The nanobody covers a mostly helical patch on an archaeal VOC family protein. Two stretches of helix, flanked by loops, present acidic and basic side chains interspersed with alanines, whose small size leaves room for nonpolar contact.

Target sequence: MPPGFTAVTPYLTVDDPDELLDFAKAAFDAEEVKDQRALGPDGKLMHTAFRVEGCIIETGRASSSWKALPAAIHLYVRDADAAYGRALKAGGASLHEVRDMEYGERSGAVRDSCGNHWYIATYTGLPAKNR

Starting nanobody: EVQLVESGGGTVQPGGSLRLSCEVSGTINKPLLMGWDRQAPGKQRELVATILQNGRTIYADSVKGRFAISRDKDKNTVYLEMNNLKPEDTAVYYCDVLAKLSWDDKNELSWGQGTQVTVSS

The two are predicted to dock like this:
Amino acid sequence: MPPGFTAVTPYLTVDDPDELLDFAKAAFDAEEVKDQRALGPDGKLMHTAFRVEGCIIETGRASSSWKALPAAIHLYVRDADAAYGRALKAGGASLHEVRDMEYGERSGAVRDSCGNHWYIATYTGLPAKNR
Amino acid sequence: EVQLVESGGGTVQPGGSLRLSCEVSGTINKPLLMGWDRQAPGKQRELVATILQNGRTIYADSVKGRFAISRDKDKNTVYLEMNNLKPEDTAVYYCDVLAKLSWDDKNELSWGQGTQVTVSS
């Protein structure tokens, strides 16, 4: 397994990997894994990877042979309100506002410009374990 | 520390125009985005417009076609051109920036003190 990758590593096939990368940087403080960057002959970004909360996500440009495949990502962050707000500023569309969930998290959801859903959560624990 | 100073607010009649400016000072490194929020009395703060590092712009539906965000490439200054202003645009307008501070490896969202825009007949 390459350094920093996990056995299950998401791969997001999208129409514009540059848009996804820019969104993830602004919304979630993502950092590109630049040694994974691959350009096509015309200089378009064909593949890269970025790290969010210590986990690697890969992305690649869709084609007629590899169509865009919207995904859903449940992302744990320290401050879901802040990350949700940043996601909207970065061009995400709200699916629902941040609220407290009965199953021990504060979460909201956004759709990015590539069609992926991001469920942005801060784990708060079960009521008997609140700290 | 980062400091944001908004200017250009004021009172105008419906249909009027204003240009807001925000100068960002202090130690920051290549902003990922700059933008404007607003808050009317008794209402929640809402997004107005954002400009991303690559120049892409994002607008709230309520201001599309009337407002234009831009930035000065040589300074950390962002502008909001507001045209065809309506009474519902009355609010305090806040500038914000998402950027790394010097030597800090995290991006932080910072806000200014705000400038008042009033649209009244």

Numbering runs sequentially along each chain, without antibody conventions. All structures and outcomes here are computed, and none has been checked at the bench.

Initially, binder D37 and D96 form salt bridges with target K89, while leucines flank its side chain and T50 hydrogen-bonds to its backbone. CDR2 reaches target E19 and D22, and CDR3 reaches D29 and R86. Each variant mutates the working design, the best nanobody so far.

## Variant 1: L52F

Binder L52, in CDR2, only grazes target K89 and A90. Predicted binding by the L52F variant far surpasses that of the starting design, and it becomes the working design. F52 rests against target D22 and A90, and binder L33 replaces I58 on A90. The larger ring probably fills space between the helices that leucine leaves open.

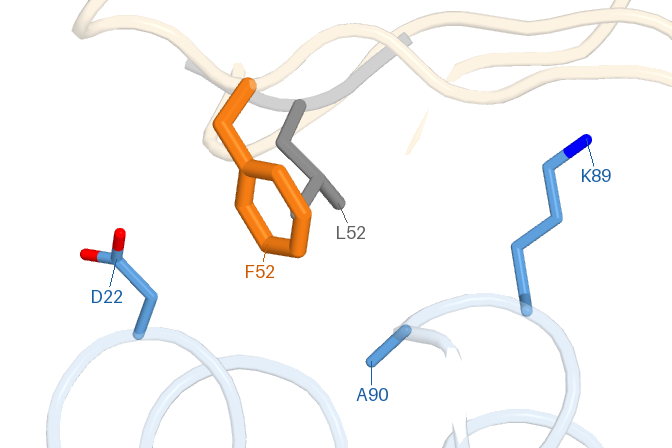
L52F beside target D22, K89 and A90, with the old side chain gray, the new one orange and target residues blue. Here and below, any dashes link polar atoms that lie close in one sampled model; the text follows the consensus of the predictions, so the two can differ.

## Variant 2: T50W+I58L

In CDR2, T50 hydrogen-bonds to the backbone of target K89, and I58 touches G91. The T50W+I58L variant looks like a much worse binder in the model and is dropped. No reliable complex emerges. Tryptophan removes the threonine hydroxyl and may be too bulky, although I58L could contribute.

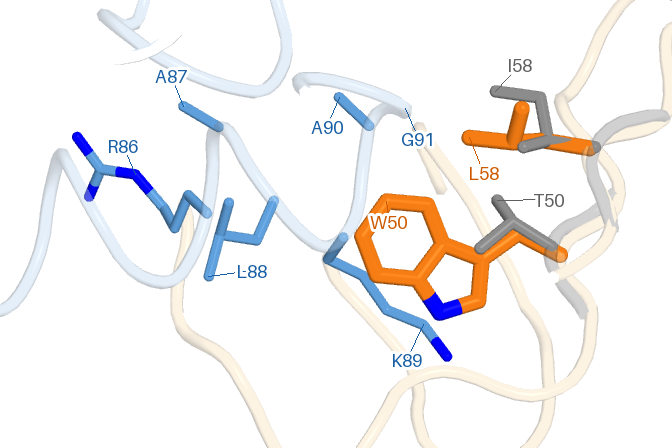
T50W+I58L laid onto the earlier pose, near target K89, A90 and G91.

## Variant 3: L33Q+G35D

In CDR1, L33 lies against target K89 and A90, and G35 skims K89. According to the prediction, L33Q+G35D makes the binder far worse at holding the target, so it is discarded. Its placement is uncertain. Aspartate might seem suited to lysine, but it may crowd this spot, while glutamine makes a nonpolar contact polar.

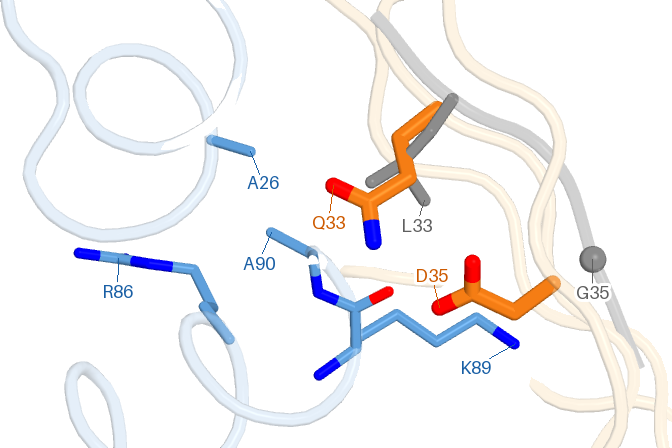
L33Q+G35D laid onto the earlier pose, near target A26, K89 and A90.

## Variant 4: N54S+K106R

CDR2's N54 hydrogen-bonds to target D22, and CDR3's K106 brushes D29. The N54S+K106R variant is predicted to bind more tightly than the working design and replaces it. S54 keeps the hydrogen bond, R106 approaches the similarly charged target R78, and binder I58 loses its contact with G91. These contacts do not explain the gain.

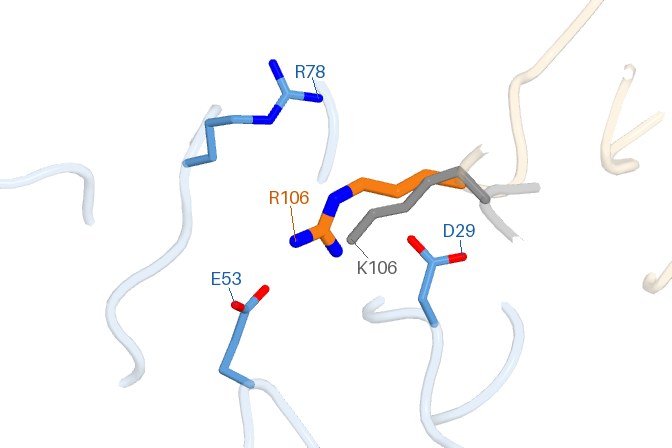
K106R with target D29, E53 and R78.

## Variant 5: F52Q+L109M

Binder F52 covers target D22 and A90, while L109, in CDR3, leans on R86. Predicted binding by F52Q+L109M trails that of the working design, which stays. Q52 hardly reaches target D22, F23 and A90; M109 shifts to K89, against which binder D96 no longer nestles. Losing the ring is a plausible cause, though not isolated here.

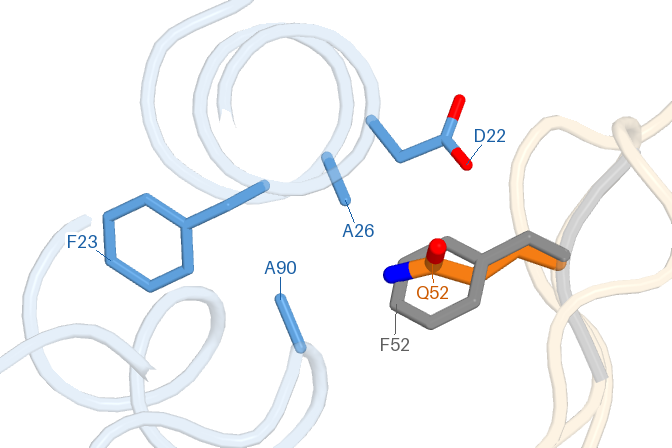
F52Q with target D22, F23, A26 and A90.

## Variant 6: S54K+L98F

Binder S54 hydrogen-bonds to target D22, and CDR3's L98 sits against A26 and R86. The S54K+L98F variant looks like a far poorer binder in the prediction and is set aside. The model cannot place it with confidence. Both replacements are larger, so either could crowd the interface.

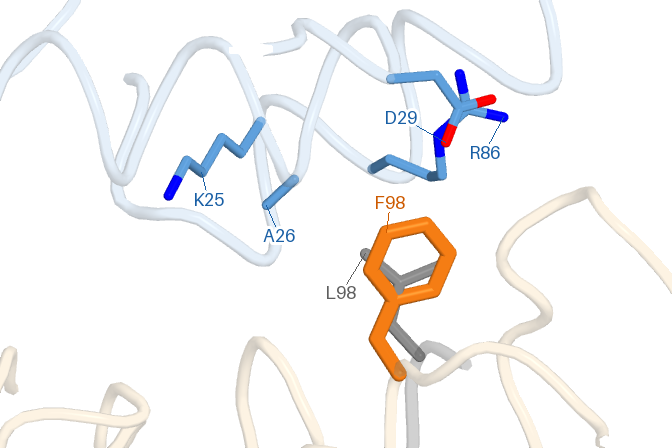
L98F with target K25, A26, D29 and R86.

## Variant 7: F52V

Binder F52 again starts against target D22 and A90. According to the prediction, F52V makes the binder worse at holding the target, so phenylalanine stays. V52 retains D22 but loses A90, while binder I58 regains G91. Being nonpolar is apparently not enough: the side chain must also span the gap.

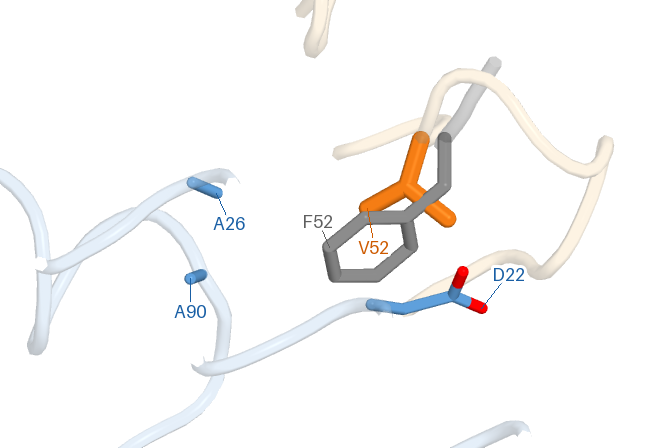
F52V with target D22, A26 and A90.

## Variant 8: R106G

Binder R106 lies near the positive charge of target R78. Taken alone, R106G is expected to bind less tightly than the working design, and it is not kept. G106 makes only faint contact with target D29. Removing an apparent repulsion does not help, perhaps because glycine also loosens the loop.

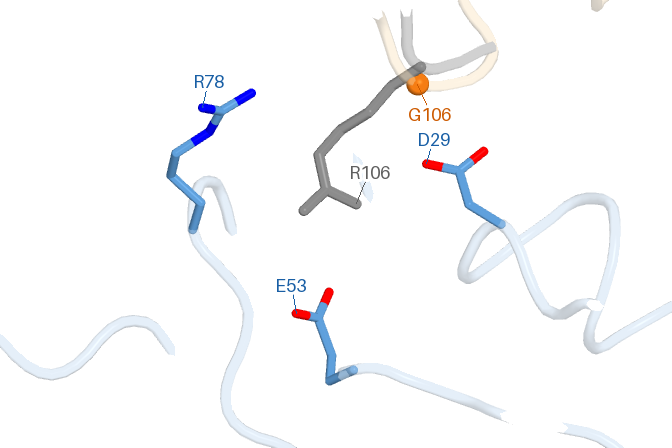
R106G with target D29, E53 and R78.

## Variant 9: L33V+L109R

Binder L33 contacts target K89 and A90, and L109 contacts R86. Modelled binding by L33V+L109R falls far behind the working design, which remains. No dependable pose is found. Valine shortens a nonpolar contact, and arginine brings positive charge toward target R86 and K89; either could be responsible.

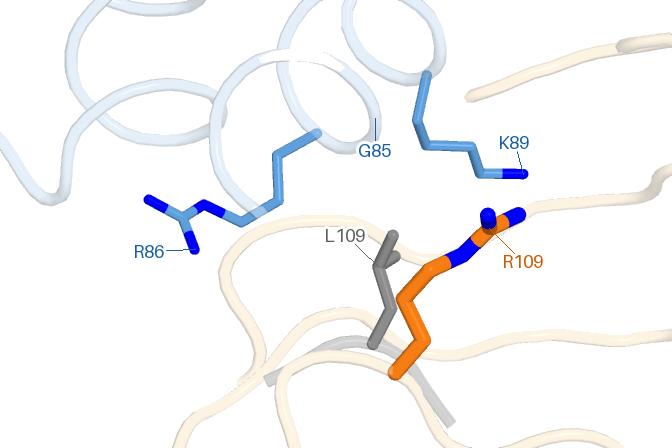
L109R with target G85, R86 and K89.

## Variant 10: L32S+I58V

CDR1's L32 lightly touches target K25 and A26, while binder I58 skims K89, A90 and G91. The L32S+I58V variant looks like a weaker binder in the model and is dropped. S32 settles against A26, V58 only grazes G91, and binder L109 leaves R86 as R106 nears it. Reduced nonpolar coverage or that added repulsion may account for the decline.

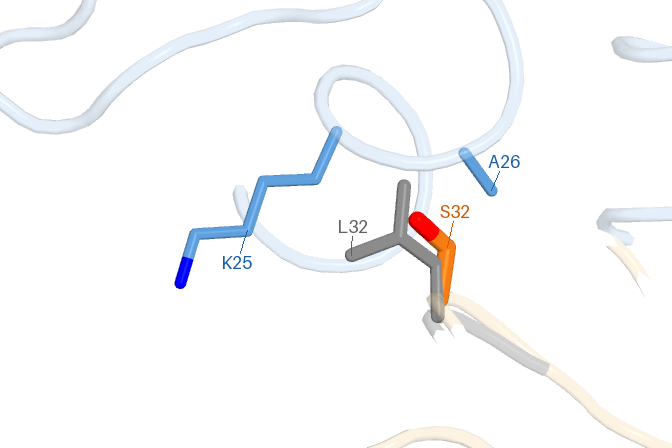
L32S with target K25 and A26.

## Variant 11: N29S+L98I

CDR1's N29 has no lasting target contact, and binder L98 rests on target A26 and R86. According to the prediction, N29S+L98I makes the binder better at holding the target, and both mutations carry forward. S29 remains unengaged, I98 meets R86 and K89, and binder L109 loses R86. Isoleucine's branching may suit the aliphatic stems of these basic residues, but its contribution is not isolated.

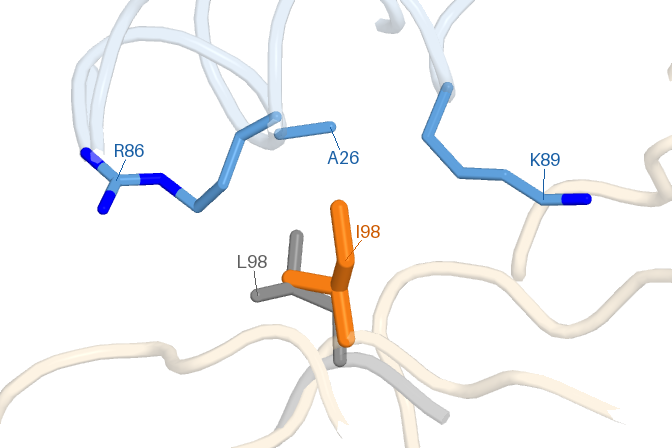
L98I with target A26, R86 and K89.

## Variant 12: D105T

CDR3's D105 makes no persistent contact with the target. Taken alone, D105T is predicted to bind about as tightly as the working design, and it is not adopted. T105 also stays clear, although binder R106 now touches target D29. A side chain outside the interface probably has little to gain or lose.

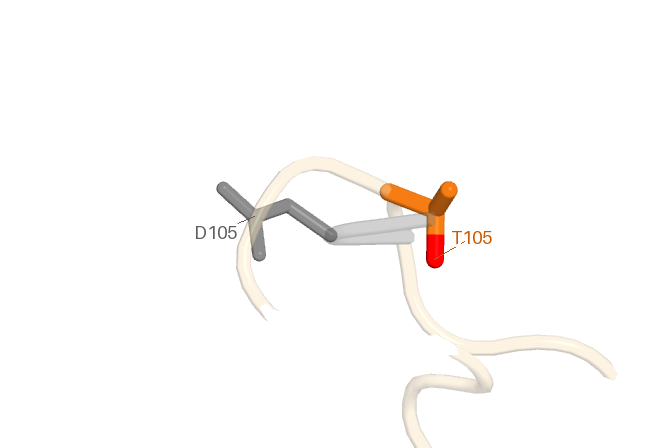
D105T, with no target residue close enough to draw.

## Variant 13: F52K+D96G

Binder F52 lies on target D22 and A90, and CDR3's D96 forms a salt bridge with K89. Predicted binding by F52K+D96G trails the working design by a wide margin, so it is discarded. Its binding position is unresolved. Losing both ring and carboxylate probably outweighs any attraction between the new lysine and target D22.

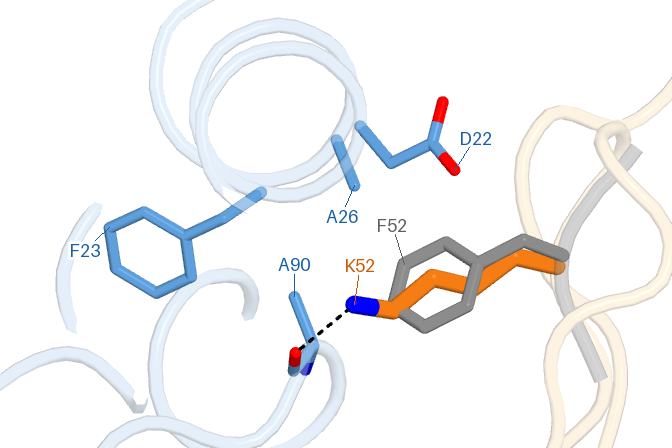
F52K with target D22, F23, A26 and A90.

## Variant 14: P31I+Q53E

Neither P31 in CDR1 nor Q53 in CDR2 touches the target consistently. The P31I+Q53E variant looks like a better binder in the model and becomes the working design. E53 forms a salt bridge with target K25, while I31 stays unengaged. Binder L32 and L33 settle onto A26, and binder K30 nears the like charge of K25. The new ion pair may help, as may a CDR1 freed from proline.

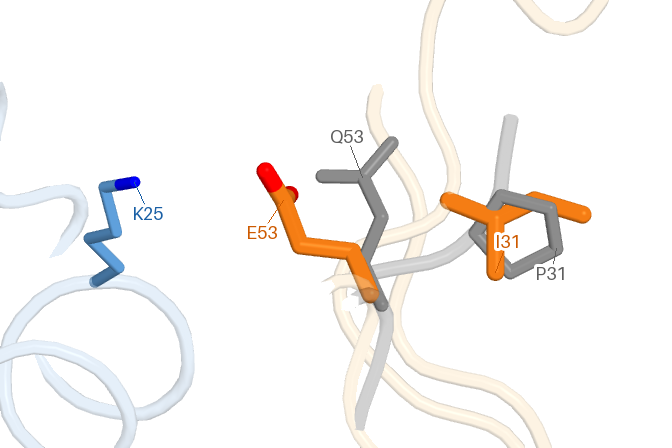
P31I+Q53E with target K25.

## Variant 15: L33P+N107Y

Binder L33 spans target A26, K89 and A90. CDR3's N107 hydrogen-bonds to D29 and to the backbone of K25 and A26, and also bonds through its own backbone to D29 and R86. According to the prediction, L33P+N107Y makes the binder much worse at holding the target; it is dropped. P33 retains only A26, Y107 touches D29 but keeps only the backbone bond to R86, and binder K100 loses its salt bridge with D29. Both nonpolar coverage and the polar network appear to suffer.

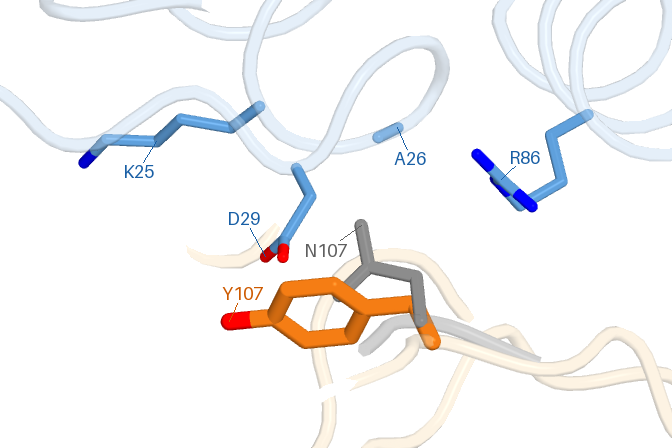
N107Y with target K25, A26, D29 and R86.

## Variant 16: R56P+L109M

CDR2's R56 lies along target E19 and forms a salt bridge with D22, while binder L109 now touches K89. The R56P+L109M variant is expected to bind less tightly than the working design, which stays. P56 scarcely reaches D22. M109 spreads over G85, R86 and K89, and binder W36 and A49 gain backbone hydrogen bonds to K89. These additions seemingly cannot offset the lost salt bridge or proline's backbone constraint.

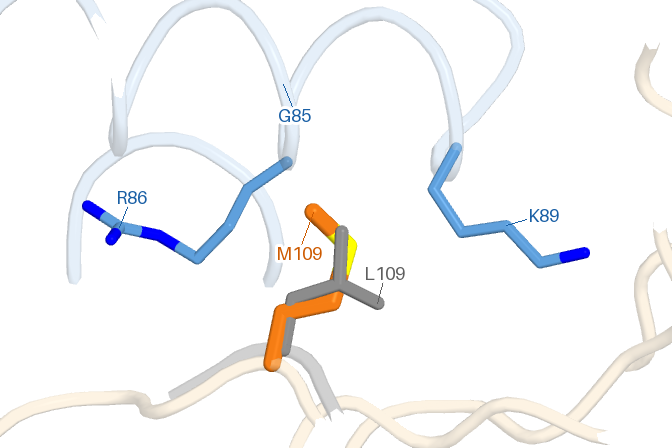
L109M with target G85, R86 and K89.

## Variant 17: F52N+S54R

Binder F52 covers target D22 and A90, and S54 hydrogen-bonds to D22. Predicted binding by F52N+S54R falls short of the working design, so it is not kept. N52 hydrogen-bonds to D22, and R54 forms a salt bridge there while touching D18. However, binder L32 and L33 leave A26, and T50 loses its hydrogen bond to K89. The added polar contacts probably fail to replace the ring's close fit.

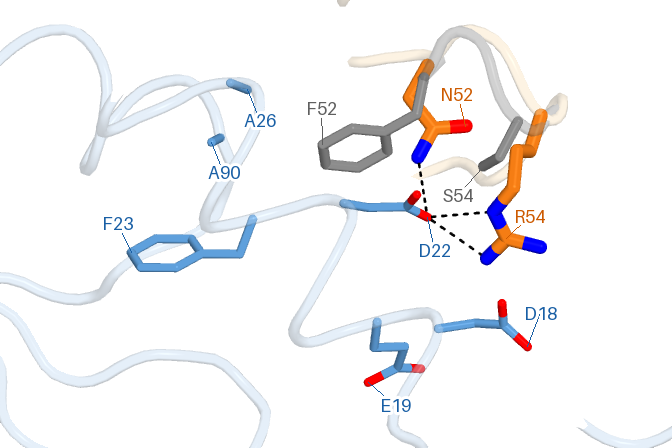
F52N+S54R with target D18, E19, D22 and A90.

## What the target wants

The best design is variant 14, carrying N29S, P31I, L52F, Q53E, N54S, L98I and K106R. It is predicted to bind far better than the starting nanobody, with a confidently modelled interface.

Final nanobody: EVQLVESGGGTVQPGGSLRLSCEVSGTISKILLMGWDRQAPGKQRELVATIFESGRTIYADSVKGRFAISRDKDKNTVYLEMNNLKPEDTAVYYCDVIAKLSWDDRNELSWGQGTQVTVSS

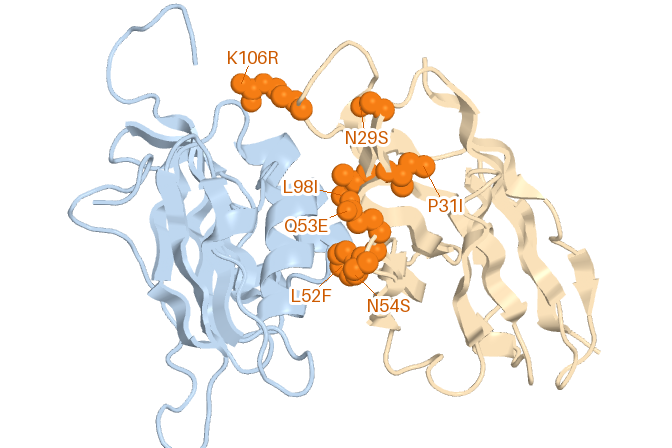
The final complex, with the target pale blue, the binder pale orange and side chains that differ from the start as orange spheres.

The predictions favor surrounding target K89 with acidic binder residues at 37 and 96, aliphatic ones at 33, 47, 98 and 109, and threonine at 50 for its backbone. They favor phenylalanine at binder 52, spanning target D22 and A90, the clearest individually supported choice. Around this core, the favored binder offers S54 and R56 to target D22, E53 to K25, and K100 and N107 to D29. Arginine at binder 106 outperforms glycine for reasons the contacts leave unclear.

The predictions disfavor smaller or polar replacements for binder F52. With less certainty, since these mutations come in pairs, they also disfavor replacing L33, adding bulk at 50, 54, 98 or 107, and removing the charges at 56 and 96. In these models, a complementary charge does not rescue a variant that gives up the close fit over the helices.